Shaping a nanobody against a Kordia nuclear transport factor 2 family protein

The starting design is a 116-residue nanobody that lays CDR2 against strands and helices of its target, a nuclear transport factor 2 family protein from Kordia, with support from CDR1, CDR3 and the framework. The structures and binding effects described here, however plausible, are computed rather than measured.

Target sequence: MKQLIIILFLGFSINSFAQNQKIPHAEAVKTIDGVLTRMLQLLSVEKGETIDTESLRKLFLTNATFSVRAPDKSYPNPFETVSLDDFIASLKDSYYEQGFEEKEIGKVVNEFNGIANVFQSFKGSDSEENTQKGINSYQLVYLENRWWIANMIWTFETDTVKIPKKYLQKGK

Starting nanobody: QVQLVESGGGLVRTGGSLRLSCAASGSNVRILIAKWYRQAPGLQREWIATIISLPLEHYASSVEGRFTGSRENEETVYLYLNNLEPEDTAVYYCEVKLSGSEESYWGQGTQVTVSS

Numbering is sequential along each chain. The binder's L54 rests in a hydrophobic patch, while its R30 and K35 pair with the target's E80 and D93. Each trial is compared with the parent sequence, the best design so far.

The first trial changes L to I at position 54 in CDR2, where leucine packs against the target's V82, F87 and W154. Predicted binding is essentially unchanged. Isoleucine only grazes the target's V68, E80 and W154, so a looser hydrophobic fit seems tolerable. The parent keeps leucine.

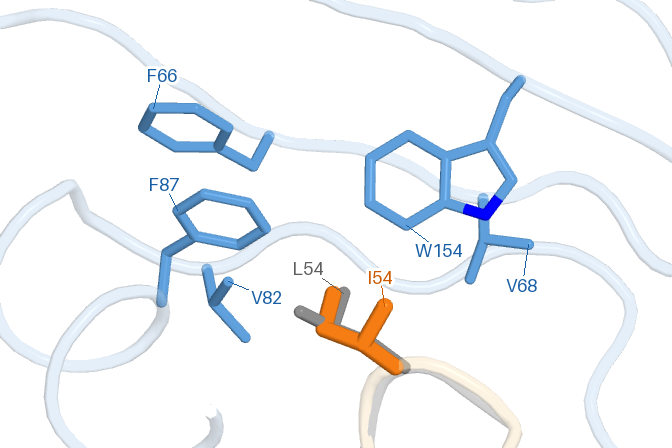
L to I at position 54 near the target's V68, V82, F87 and W154, with the old side chain gray, the new one orange and target residues blue. Here and below, any dashes link polar atoms that lie close in one sampled model; the discussion ignores those that don't recur across predictions.

Trial 2 combines L to T at position 56 in CDR2 with S to N at position 99 in CDR3. The leucine lies against the target's Y95, and the serine hydrogen-bonds to its D86. The modelled interface deteriorates, and both changes are dropped. Both contacts survive; the smaller, more polar threonine may cover the ring less well, but either change could be responsible.

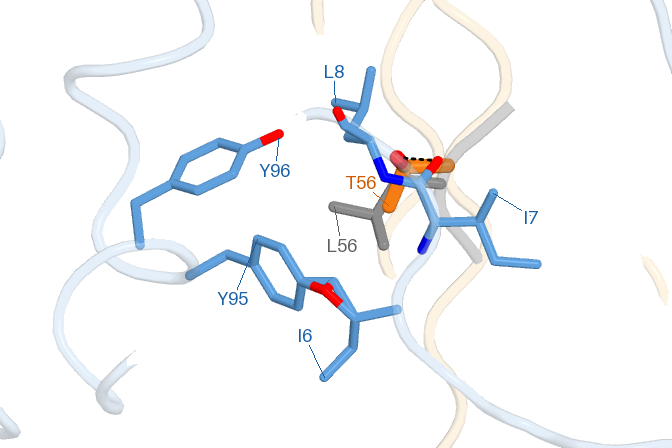
L to T at position 56, with the target's Y95 and Y96.

Trial 3 changes L to F at position 54, again replacing the contact with the target's V82, F87 and W154. The prediction comes out about level, so leucine stays. Phenylalanine keeps those partners and reaches the target's S90, suggesting room for a ring but no reward for it.

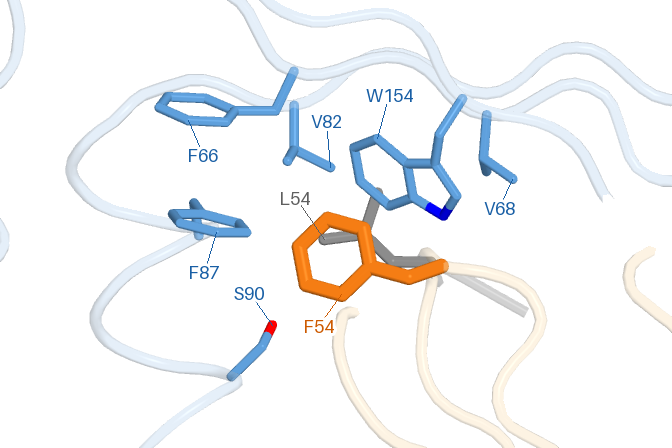
L to F at position 54, with the target's V82, F87, S90 and W154.

Trial 4 makes two CDR1 changes, R to M at position 30 and L to Y at position 32. Arginine forms a salt bridge with the target's E80 and hydrogen-bonds to its T81 backbone; leucine touches its D86. The pair comes out behind in the prediction and is discarded. Tyrosine adds the target's A89, but methionine merely brushes its T81 and V82. Losing arginine's polar contacts is a plausible cost, though not isolated here.

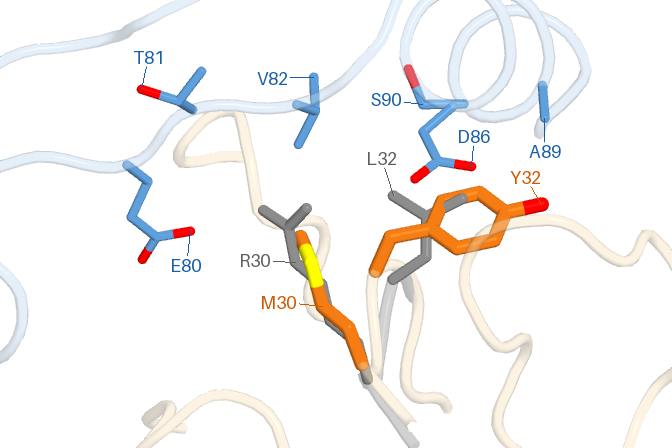
R to M at position 30 and L to Y at position 32, with the target's E80, T81, D86 and A89.

Trial 5 pairs N to D at position 28 in CDR1 with S to A at position 53 in CDR2. Asparagine has no persistent contact, while serine hydrogen-bonds to the target's E80. The modelled interface improves, and both changes enter the parent sequence. Aspartate also makes no lasting contact, and alanine lightly touches the target's V68 and E80. A salt bridge appears between the binder's E57 and the target's K73, perhaps because the loop settles differently, but neither change can take sole credit.

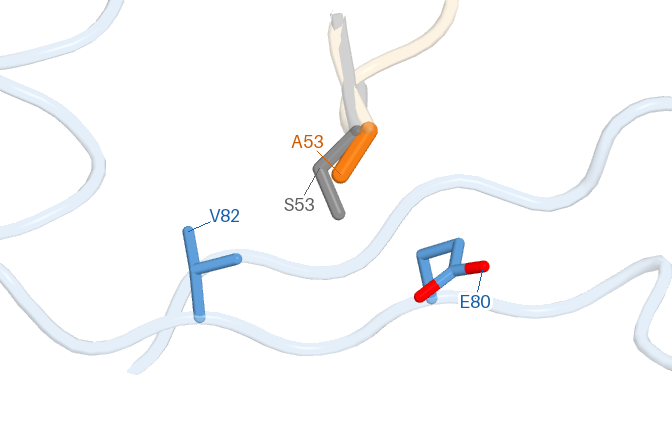
S to A at position 53, with the target's E80 and V82.

Trial 6 changes R to I at position 30, replacing the arginine that holds the target's E80 and T81 backbone. This is predicted to impair binding, so arginine stays. Isoleucine finds no stable partner, and the binder's E57 loses its salt bridge. The site probably needs a long, charged hydrogen-bond donor.

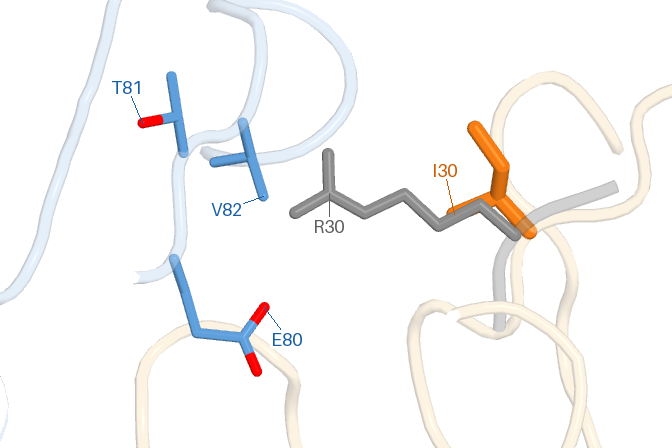
R to I at position 30, with the target's E80, T81 and V82.

Trial 7 combines R to K at position 30 with E to P at position 57 in CDR2. Arginine has the same partners as before, while glutamate pairs with the target's K73 and hydrogen-bonds to its Y75. The design falls behind in the prediction and is set aside. Lysine turns to the target's D86, proline holds nothing, and the binder shifts, taking its L56 off the target's Y95. Positive charge alone may not replace arginine, although the proline could equally explain the loss.

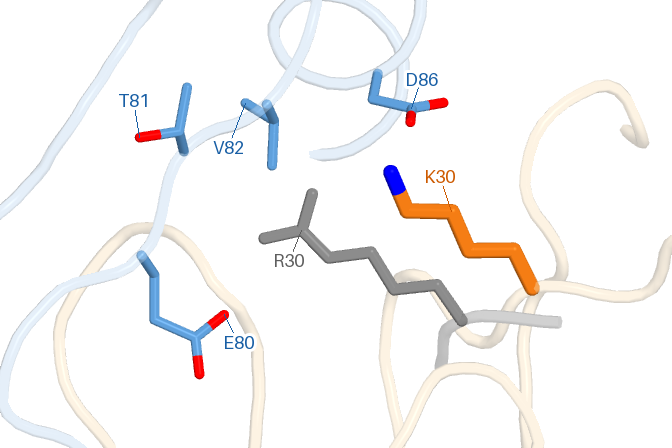
R to K at position 30, with the target's E80, T81 and D86.

Trial 8 brings P to A at position 55 in CDR2 and K to L at position 97 in CDR3. Proline sits against the target's V68 and F156; lysine has no regular partner. This design comes out ahead in the prediction and becomes the parent sequence. Alanine retains only the target's V68, and the new leucine stays out of contact. The binder's L54, however, gains the target's F66 and a backbone hydrogen bond to its E80. Removing proline may let the loop seat better, though the two changes are not separated.

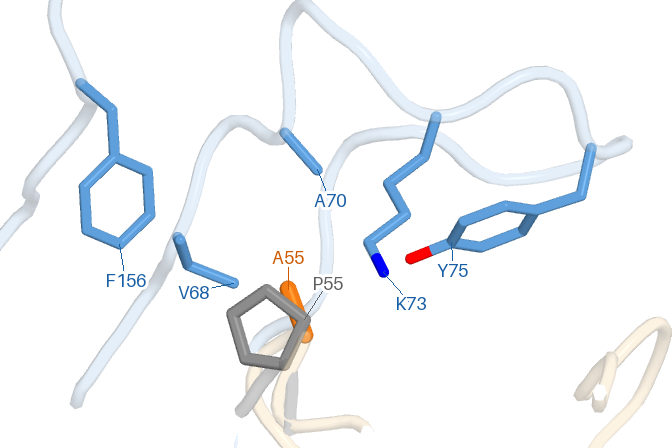
P to A at position 55, with the target's V68 and F156.

Trial 9 changes L to N at position 56, where leucine now covers the target's Y95 and Y96. The modelled interface deteriorates, and leucine is retained. Asparagine hydrogen-bonds to the target's Y96 but gives up the packing. As with threonine, a polar side chain seems a poor match for these rings.

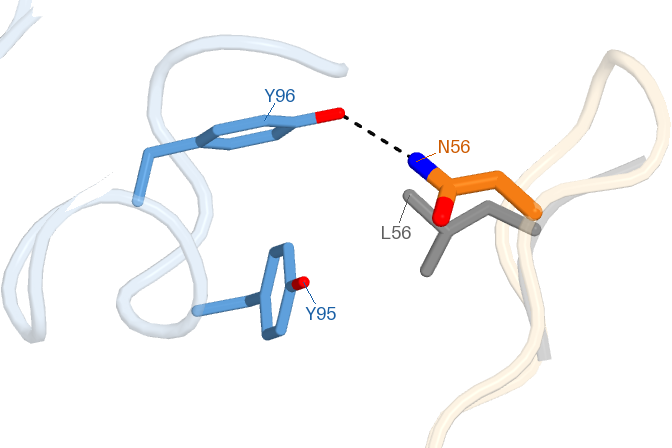
L to N at position 56, with the target's Y95 and Y96.

Trial 10 changes K to E at position 35 in CDR1. Lysine forms a salt bridge with the target's D93 and a hydrogen bond with its S94. The reversal is predicted to impair binding and is rejected. Glutamate puts negative charge beside that aspartate, probably turning attraction into repulsion.

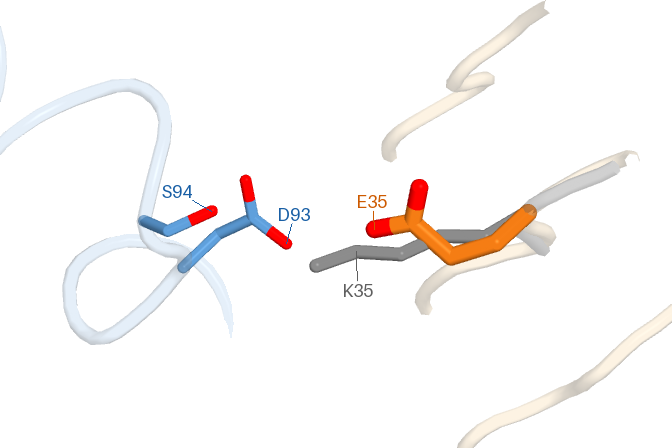
K to E at position 35, with the target's D93 and S94.

Trial 11 changes A to I at position 55, where alanine touches the target's V68. The prediction shows no clear difference, and alanine remains. Isoleucine reaches the target's W154 and the binder repositions, its L54 trading the target's F66 and V82 for A70, Y75 and P78. Gains and losses apparently cancel.

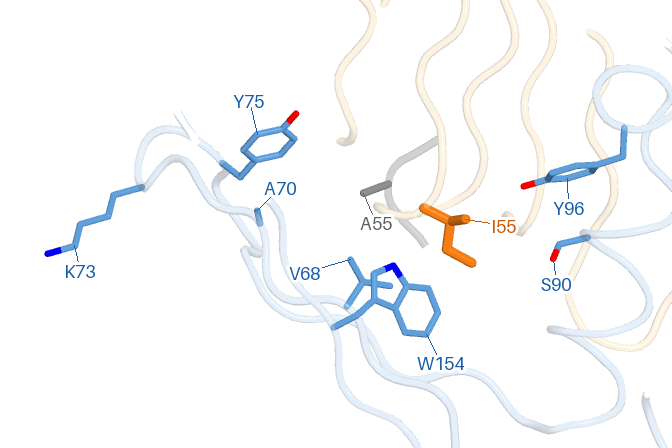
A to I at position 55, with the target's V68, A70, Y75 and W154.

Trial 12 changes A to G at position 53, where alanine skims the target's E80 and V82. It comes out behind in the prediction, so alanine stays. Glycine only grazes the target's E80, and the binder's L54 loses the target's F66. Extra backbone flexibility may unsettle this neighbouring leucine.

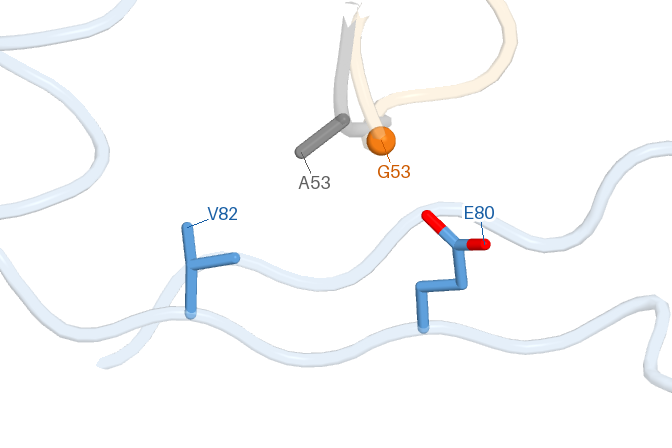
A to G at position 53, with the target's E80 and V82.

Trial 13 changes L to R at position 54. Leucine now nestles among the target's F66, S67, V68, V82, F87 and W154, with its backbone bonded to the target's E80. The modelled interface deteriorates, and the parent stands. Arginine keeps the backbone bond but lies against the target's Y75 and hydrogen-bonds to its N77 backbone. These contacts apparently cannot repay leaving the hydrophobic patch.

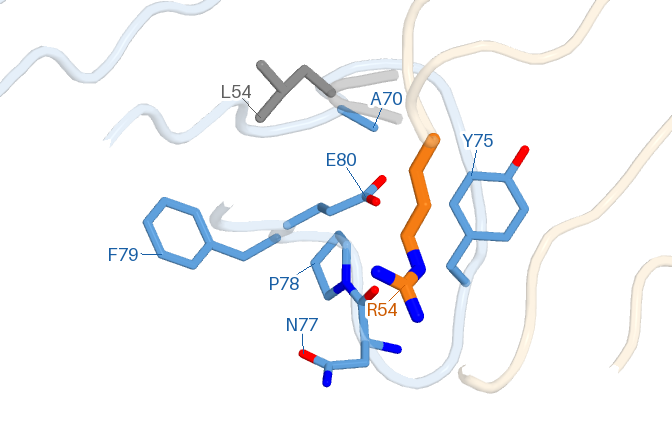
L to R at position 54, with the old binder laid onto the new pose and the target's Y75, N77 and E80.

Trial 14 combines I to A at position 52 with L to G at position 54, both in CDR2. Isoleucine contacts the target's S90 and D93, and leucine fills the hydrophobic patch. The pair is predicted to impair binding severely and is discarded. Alanine loses contact, glycine scarcely reaches the target's V68 and E80, and the binder shifts. Stripping both side chains probably removes much of the loop's buried surface, though their shares are unknown.

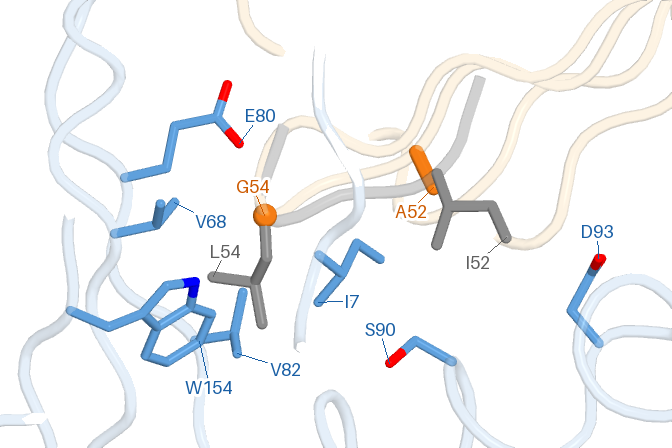
I to A at position 52 and L to G at position 54, with the target's V68, E80, S90 and D93.

Trial 15 changes I to F at position 52, replacing the isoleucine against the target's S90 and D93. This is predicted to improve binding and is kept. Phenylalanine retains the target's D93 and reaches its Y95, while the binder's framework residues S70 and R71 meet the target's Y75. Aromatic packing plausibly outweighs the hydrogen bonds lost from the binder's K35 and L54.

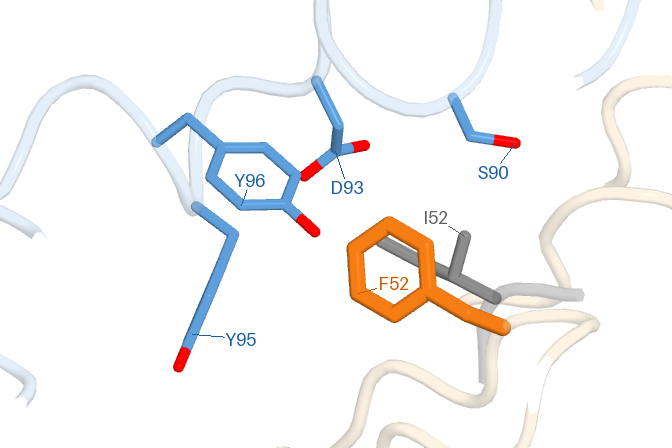
I to F at position 52, with the target's S90, D93 and Y95.

This is the best design overall, carrying D28, F52, A53, A55 and L97. It comes out far ahead of the start in the prediction, with a confidently modelled interface.

Final nanobody: QVQLVESGGGLVRTGGSLRLSCAASGSDVRILIAKWYRQAPGLQREWIATIFALALEHYASSVEGRFTGSRENEETVYLYLNNLEPEDTAVYYCEVLLSGSEESYWGQGTQVTVSS

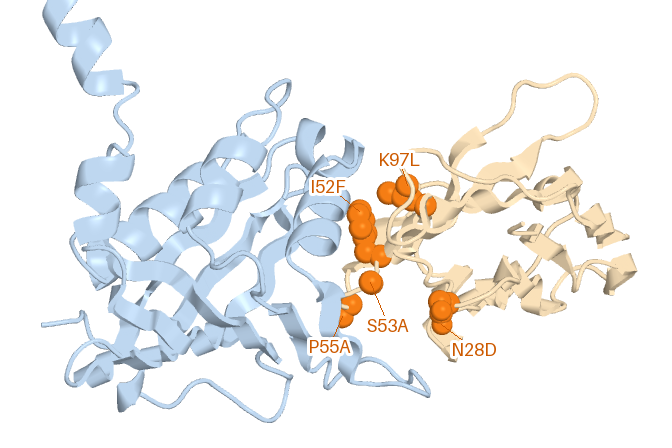
The final complex, with the target pale blue, the binder pale orange and side chains that differ from the start as orange spheres.

For this target, the predictions favor a hydrophobic CDR2 flanked by matched charges. Binder position 54 suits leucine, isoleucine or phenylalanine at the target's patch around V68, V82 and W154, while phenylalanine at 52 and leucine at 56 cover the target's Y95. Alanine serves at 53 and 55, although both arrived alongside other changes. Around this core, the predictions support keeping the binder's R30 at the target's T81 backbone, K35 opposite its D93 and, less certainly, E57 opposite its K73. They disfavor a hydrophobic residue at binder position 30, negative charge at 35, glycine at 53, arginine at 54, small polar residues at 56, and shrinking 52 and 54 together.